# Antibody variants against a Peptoniphilus antibiotic biosynthesis monooxygenase

The target was an antibiotic biosynthesis monooxygenase from *Peptoniphilus*, possibly one domain of it. The binder was an antibody Fv. All structures and binding effects reported here come from prediction rather than measurement.

Target sequence: MKFFTRKILTKENYNKALELLKELRDKSRLEQGCIYYDLYSDVDSPYTIIINEEWENLEFQQKHTQSEHFKRIVPLVAELVKEKSPLIRFDELKEIK

Starting Fv: VH: QVQLVQSGAELKKPGSSVKVSCKASGYDITDNFMNWVKQAPGQGLEWIGRIYPKDGSTHYNQDFKDKATLTVDKSTNTAYMELSSLRSEDTAVYYCARNLGRGLADWGQGTLVTVSS VL: DIQMTQSPSTLSASVGDRVTITCKASENIYKLLSWYQQKPGKAPKLLIYGASLLQTGVPSRFSGSGSGTDFTLTISSLQPDDFATYYCGQLKGRTYTFGQGTKVEVK

Here is the predicted structure of the unmutated complex.
């Protein structure tokens, strides 16, 4: 199960959110069933952090949403974002030929 | 008080198969991945594969995909590893180990499988 | 596959010594590394996970450090119970790979 979201921030809030998201990343990577949990910059949108994650199945992603680090960090990041973005589930990226 | 208790030592002939059991107590086996690890005499640790007991899904080390088959019986809280087409290089102690997070936190006592011609 | 190389292969030490064991990954594994202790005839025991996080019940003289490719297990003051073989294990993705082991023996 693969998931993608964007955290769209102001210049002022970017570093604070990045430090919170680095902790979320590091702790999420240690969870059972986490395949990857990665942060990226968005080349077209400064002060945007992309989260790209894969879980063994939906159950492990649901367990992740109940973790101490998720419950603490996600609301803190939500207070820092400029606008809300959805969590997007996808199965596989396919090349358009 | 999590415990993993493995079946006893096995003496096998080449070409036969063996099924090692790992009975869990102190937790529901469906809560965590179960791993299997090989240790040949005087050698290090080699990961064989893992099973998620809740749905039966598996991932194998490429070197073991044609050697080992991992299964689970949820009703007896027991994991199994079957080794097929046994050869002398399959002589080893085999461990089951439970994930806690991503660490292998709980280990069975080991099962010696000896393959002799 | 990710290869894990430990050094040294064997280490002679006395009680009270500071012991350092290193583990190198063939690619970046972030902090997805564990350390295990094994005594003859016994199963491995988890000491450290996440490169530096101490497992419950493990004495505080054990510590781990590193990220990326280079990792260290340190025993600050070796005790008689610490003569054993130590393994690192990487946990990135869906597969596990162990180092070849480091035997810590009486000098």
């Amino acid at each position: 199960m693969k998931f993608f979201t964007r955290k769209i921030l102001t210049k002022e809030n970017y570093n604070k959110a990045l430090e919170l998201l680095k902790e979320l990343r590091d702790k999420s990577r240690l969870e059972q069933g986490c395949i990857y949990y990665d942060l990226y910059s968005d080349v077209d949108s400064p002060y945007t952090i992309i989260i790209n994650e894969e879980w063994e199945n939906l159950e492990f992603q649901q367990k992740h949403t109940q973790s101490e680090h998720f419950k603490r960090i996600v609301p803190l990041v939500a207070e820092l974002v400029k606008e809300k973005s959805p969590l997007i589930r996808f199965d596989e990226l396919k090349e358009i030929k | 008080q999590v415990q993993l208790v493995q079946s006893g030592a096995e003496l096998k002939k080449p070409g036969s198969s063996v099924k090692v059991s790992c009975k869990a107590s102190g937790y529901d086996i469906t809560d965590n991945f179960m791993n299997w690890v090989k240790q040949a005499p005087g050698q290090g640790l080699e990961w064989i594969g893992r099973i998620y007991p809740k749905d039966g899904s598996t991932h194998y080390n490429q070197d073991f995909k044609d050697k080992a088959t991992l299964t689970v019986d949820k009703s007896t809280n027991t994991a199994y590893m079957e080794l097929s087409s046994l050869r002398s290089e399959d002589t080893a102690v085999y461990y089951c180990a439970r994930n806690l997070g991503r660490g292998l936190a709980d280990w069975g006592q080991g099962t010696l499988v000896t393959v002799s011609s | 596959d990710i290869q894990m190389t430990q050094s040294p292969s064997t280490l002679s030490a006395s009680v009270g010594d500071r012991v350092t064991i290193t583990c190198k990954a063939s690619e970046n594994i972030y902090k997805l590394l564990s350390w295990y202790q094994q005594k003859p005839g016994k199963a491995p025991k988890l000491l450290i996970y996440g490169a530096s996080l101490l497992q419950t019940g493990v004495p505080s003289r054990f510590s781990g450090s590193g990220s990326g490719t280079d990792f260290t297990l340190t025993i600050s003051s070796l005790q008689p119970d610490d003569f054993a073989t130590y393994y690192c294990g990487q946990l990135k993705g869906r597969t596990y790979t162990f180092g070849q082991g480091t035997k810590v023996e009486v000098k």

The site comprised helical residues (Arg29, Leu30, Glu59, Phe60, Lys63), strand residues (Ile35, Asp38, Glu54) and loop residues (Gln32, Gly33, Glu56, Asn57). Binder residues carry H: or L: for the heavy or light chain and are numbered sequentially; unprefixed residues belong to the target. Each variant was compared with the parent sequence, the best design up to that point.

## 1. H:N32G

Against the parent sequence, H:N32G gave much weaker predicted binding. H:Asn32 in CDR-H1 had only grazed Gln32, which does not explain why the variant could not be placed reliably. Glycine may have loosened the loop carrying H:Phe33.

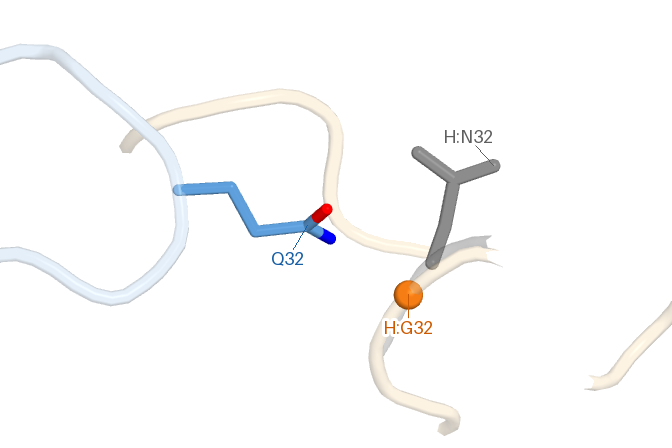
H:N32G near Gln32, with old side chains gray, new ones orange and target residues blue. These views use one predicted model apiece and draw its polar contacts as dashes; only those that persist from model to model count as bonds in the text.

## 2. H:Y52H, H:K54L, H:G101P, L:R94K

Computationally, this variant bound far less favorably than the parent sequence and had no dependable binding mode. H:Tyr52 had hydrogen-bonded to Glu59 and lain against Phe60, while H:Lys54 and L:Arg94 had formed salt bridges with Glu59 and Glu54. Leucine cannot replace such a charge, and proline restricts the CDR-H3 backbone, but no single change could be blamed.

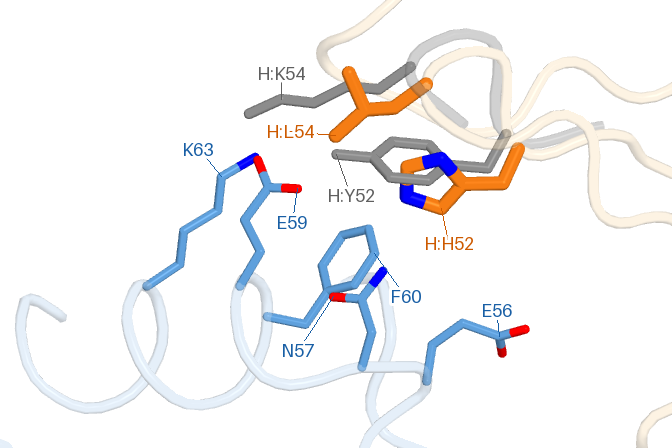
H:Y52H and H:K54L laid onto the parent pose near Glu56, Glu59 and Phe60.

## 3. H:Y52R

H:Y52R appeared to impair modelled binding severely, leaving the complex poorly defined. Although arginine could in principle pair with Glu59, this CDR-H2 position probably suited a neutral ring that could also rest against Phe60.

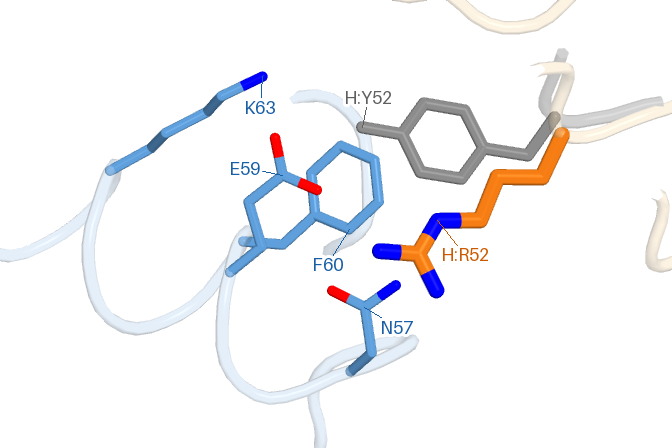
H:Y52R laid onto the parent pose near Glu59 and Phe60.

## 4. L:G50S

With L:G50S, predicted binding was far weaker than for the parent sequence. L:Gly50 in CDR-L2 had lain at the fringe of Leu30, and the variant gave no trustworthy arrangement. Even a small side chain may have been crowded there, although the contacts did not establish this.

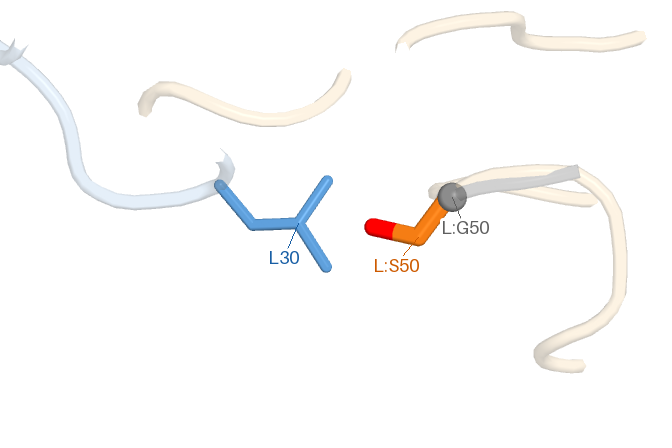
L:G50S laid onto the parent pose beside Leu30.

## 5. H:N32D, H:F33Y, H:S57T, L:K92H

The computed binding of this variant compared very unfavorably with the parent sequence, and its placement was uncertain. H:Phe33 had contacted Gln32, Gly33, Glu56 and Phe60, whereas the other replaced residues had made marginal contact or none. An added hydroxyl may have disturbed that fit, but its effect was not isolated.

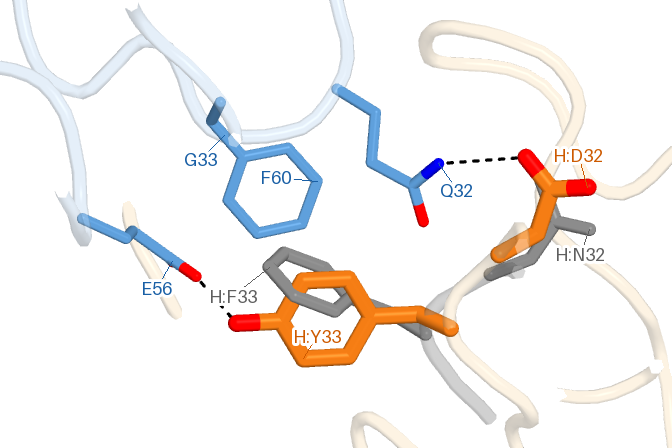
H:F33Y and H:N32D near Gln32, Gly33, Glu56 and Phe60.

## 6. H:F33Y, H:R102Y, L:L53Y, L:R94I

These changes appeared to weaken predicted binding greatly, and no reliable complex emerged. Besides altering H:Phe33, they removed the L:Arg94 salt bridge and H:Arg102, which had hydrogen-bonded to the backbone of Arg29 and Cys34. Any of these, or added bulk near Leu30, could have contributed.

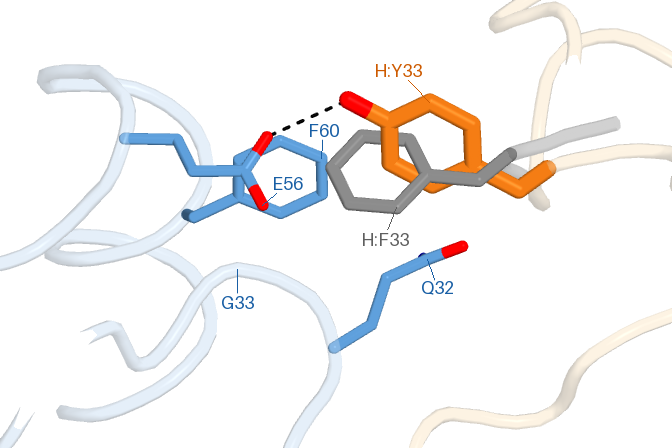
H:F33Y near Gln32, Gly33, Glu56 and Phe60.

## 7. H:N99Q, H:G101S, H:R102T, L:K31A

Relative to the parent sequence, this variant was predicted to bind more strongly, and it became the new parent. In CDR-H3, H:Ser101 formed a hydrogen bond to the Leu30 backbone, where glycine had only brushed the target. H:Thr102 kept contact with Leu30 but gave up the hydrogen bonds made at that position, and H:Asp31 lost its backbone bond to Gln32. H:Gln99 stayed peripheral, and L:Ala31 made no steady contact. The gain belonged to the set, and showed that the H:Arg102 bonds were dispensable in this context.

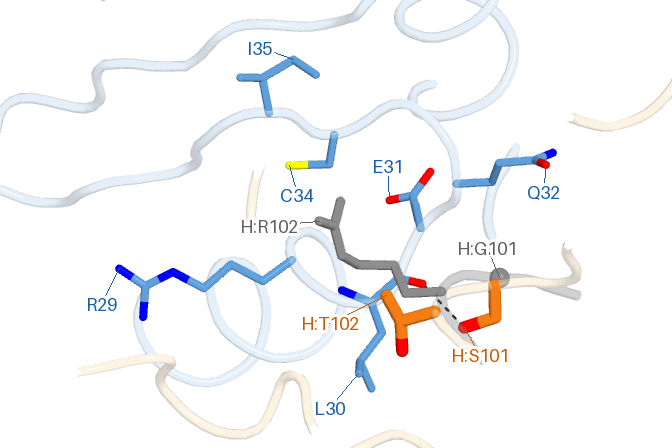
H:R102T and H:G101S beside Arg29, Leu30, Glu31 and Cys34.

## 8. L:R94F

Computationally, the binder carrying L:R94F bound much less favorably than the parent sequence and could not be positioned with confidence. L:Arg94 in CDR-L3 had lain against Ile35 and paired with Glu54. Phenylalanine offers nonpolar surface but no charge, suggesting that the salt bridge mattered.

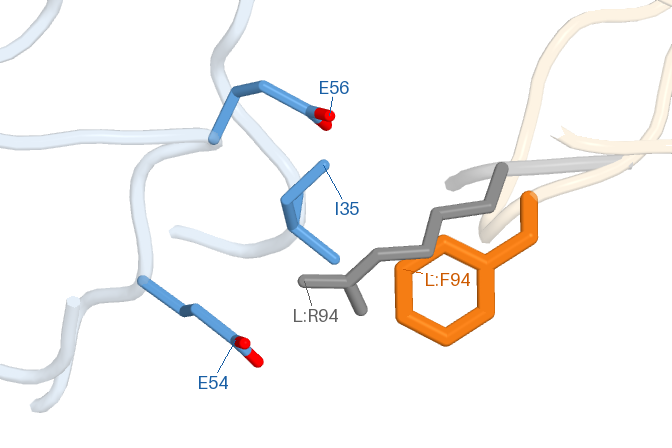
L:R94F laid onto the parent pose near Ile35, Glu54 and Glu56.

## 9. H:S101G

H:S101G appeared to impair binding in the model. Restoring glycine removed the hydrogen bond to the Leu30 backbone and left only glancing contact with Leu30 and Gln32. This single reversal supported a contribution from serine to the gain in variant 7.

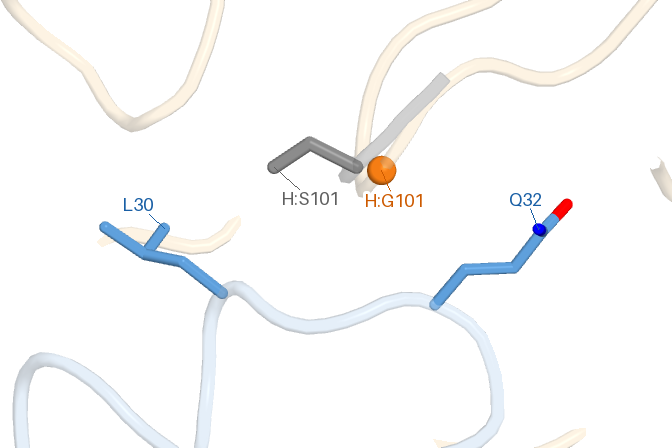
H:S101G near Leu30 and Gln32.

## 10. H:F33A, H:R50S, H:Y52H, L:Y30H

Against the parent sequence, predicted binding of this variant was far weaker, with no well-defined complex. The changes shrank the side chains facing Phe60, removed the H:Arg50 salt bridge to Glu56, and replaced the tyrosine lying along Arg29. Their effects could not be separated.

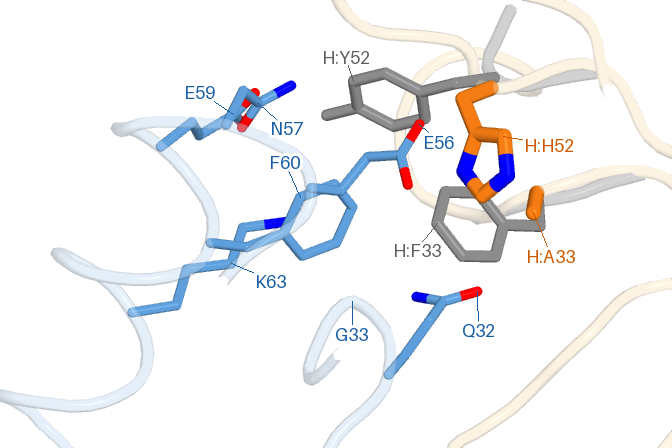
H:F33A and H:Y52H laid onto the parent pose near Gln32, Glu59 and Phe60.

## 11. H:Y52M

The computed binding of H:Y52M compared unfavorably with the parent sequence. Methionine still contacted Phe60 but lost the hydrogen bond and packing with Glu59. The penalty was smaller than arginine's on the earlier parent, suggesting that nonpolar contact supplied part of tyrosine's value and its hydroxyl a further part.

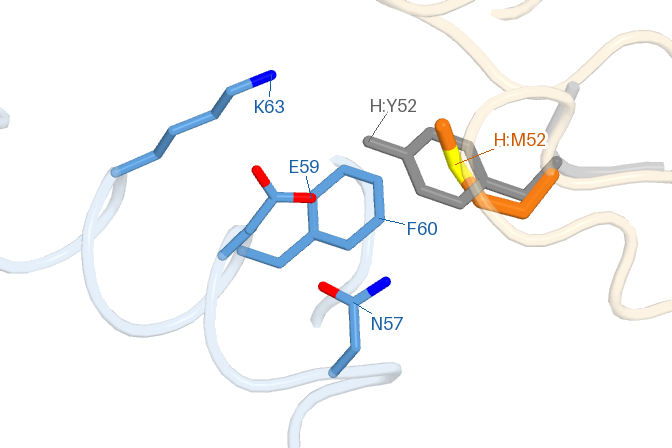
H:Y52M near Glu59 and Phe60.

## 12. H:F33Q

H:F33Q appeared to impair predicted binding severely. Glutamine kept the backbone hydrogen bond to Gln32 and contact with Gln32 and Phe60, and added a hydrogen bond to Glu56. However, it no longer packed against Gly33 or Glu56. The new polar bond apparently could not replace the close fit of the phenyl ring.

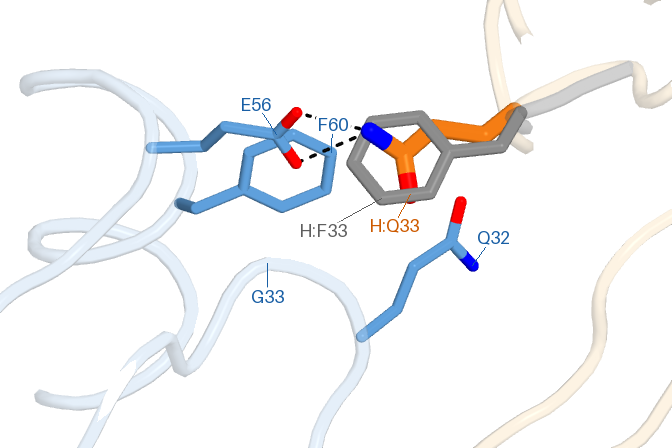
H:F33Q near Gln32, Gly33, Glu56 and Phe60.

## 13. H:L100E

Compared with the parent sequence, H:L100E gave stronger predicted binding and was carried forward. Neither leucine nor glutamate at this CDR-H3 position made steady contact with the target, so direct contacts did not explain the gain. An effect on loop shape or overall charge was possible.

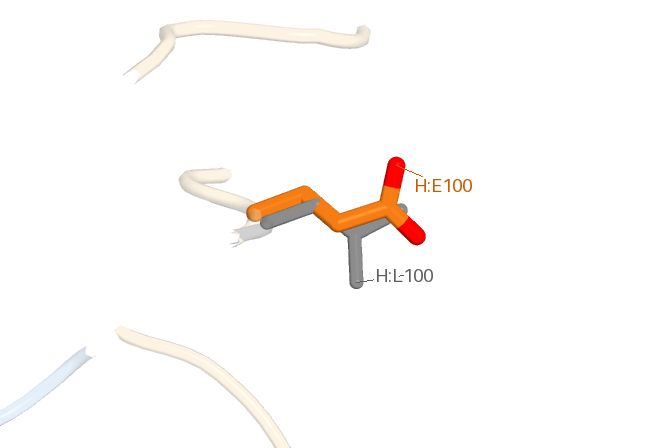
H:L100E, with no target residue close enough to be drawn.

## 14. H:F33H, H:Y52L, H:D55L, H:S101N

Computationally, this variant bound far less favorably than the parent sequence and lacked a credible binding mode. It replaced both rings facing Phe60, the serine bonded to Leu30, and an aspartate at the edge of Asn57. The loss agreed with the earlier single changes at H:33, H:52 and H:101, without singling out any of them.

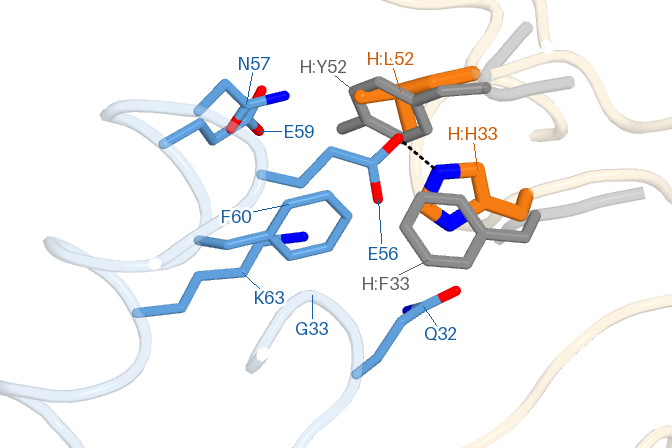
H:F33H and H:Y52L near Gln32, Glu59 and Phe60.

## 15. H:S57N

H:S57N appeared to have essentially no effect on predicted binding and was not retained. Asparagine hydrogen-bonded to Glu56, which serine had only skimmed. Glu56 was already paired with H:Arg50, and the extra bond may have done little more than offset the cost of displacing water.

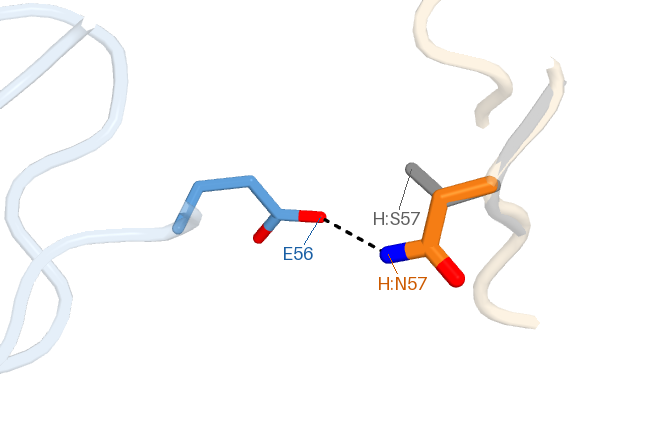
H:S57N beside Glu56.

## 16. H:N32Q, H:F33Y, H:T102V, L:Y30K

Against the parent sequence, this variant gave much weaker predicted binding. H:Gln32 gained packing against Gln32, H:Val102 kept contact with Leu30, and L:Arg94 gained a salt bridge to Glu56. However, H:Tyr33, like glutamine before it, traded packing against Gly33 and Glu56 for a hydrogen bond to Glu56. L:Lys30 also placed a positive charge beside Arg29. The altered fit and charge repulsion were both plausible causes.

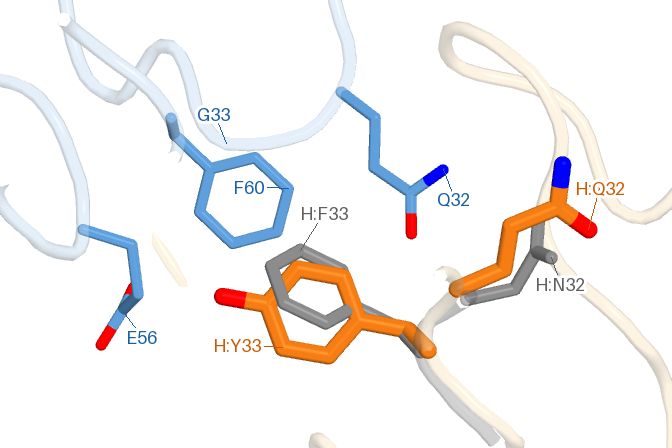
H:F33Y and H:N32Q near Gln32, Gly33, Glu56 and Phe60.

## 17. H:F33I, H:S57T, H:S101G, L:G93K

The computed binding of this variant compared very unfavorably with the parent sequence, and its position on the target was unresolved. It exchanged the flat ring at H:33 for a branched chain, removed the serine bonded to Leu30, and added bulk near Glu56 and Ile35. Of these changes, only H:S101G had been tested alone, with a milder predicted penalty.

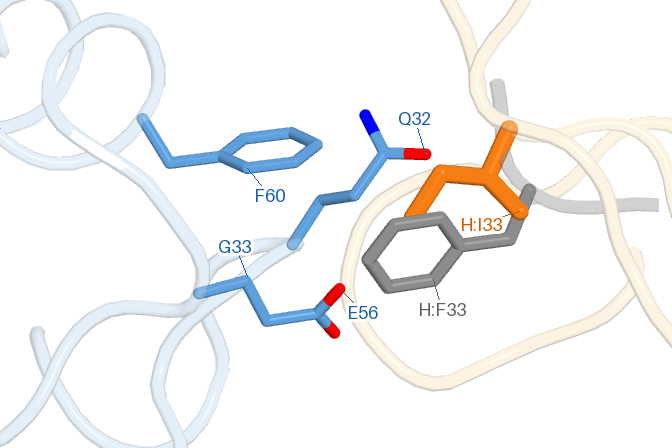
H:F33I near Gln32, Gly33, Glu56 and Phe60.

## Final design

Variant 13 was the best overall, carrying H:N99Q, H:L100E, H:G101S, H:R102T and L:K31A. Its predicted binding was far better than that of the starting Fv, and its interface was modelled with moderate confidence.

Final Fv: VH: QVQLVQSGAELKKPGSSVKVSCKASGYDITDNFMNWVKQAPGQGLEWIGRIYPKDGSTHYNQDFKDKATLTVDKSTNTAYMELSSLRSEDTAVYYCARQESTGLADWGQGTLVTVSS VL: DIQMTQSPSTLSASVGDRVTITCKASENIYALLSWYQQKPGKAPKLLIYGASLLQTGVPSRFSGSGSGTDFTLTISSLQPDDFATYYCGQLKGRTYTFGQGTKVEVK

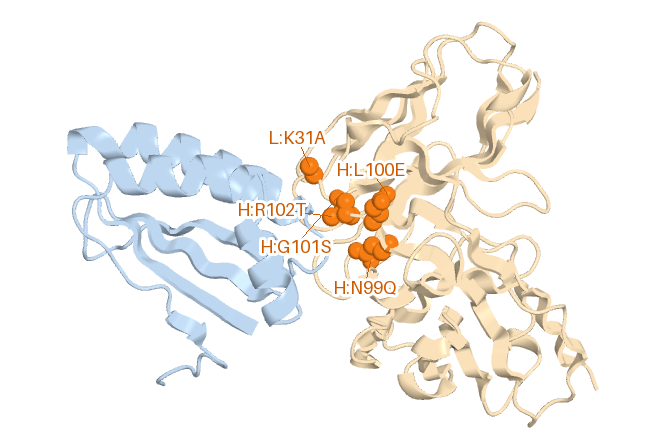
The final complex, with the target pale blue, the binder pale orange and changed side chains as orange spheres.

## What the predictions favor

The predictions favored phenylalanine at H:33, fitted against Gln32, Gly33, Glu56 and Phe60, and tyrosine at H:52, reaching both Glu59 and Phe60. Positive side chains matched the acidic residues: L:Arg94 with Glu54 and, although never tested alone, H:Arg50 with Glu56 and H:Lys54 with Glu59. H:His59 also hydrogen-bonded to Glu56, while L:Tyr30 and L:Leu32 offered uncharged surface to Arg29. In CDR-H3, the preferred sequence had a small hydrogen-bonding serine at H:101, threonine against Leu30 at H:102 and, for unclear reasons, glutamate at H:100.

The predictions argued against replacing the rings at H:33 and H:52, removing the charge at L:94, introducing glycine at H:32, enlarging L:Gly50 and, less certainly, placing lysine beside Arg29. Extra hydrogen bonds to Glu56 brought no predicted benefit in the variants that introduced them, and did not make up for lost packing.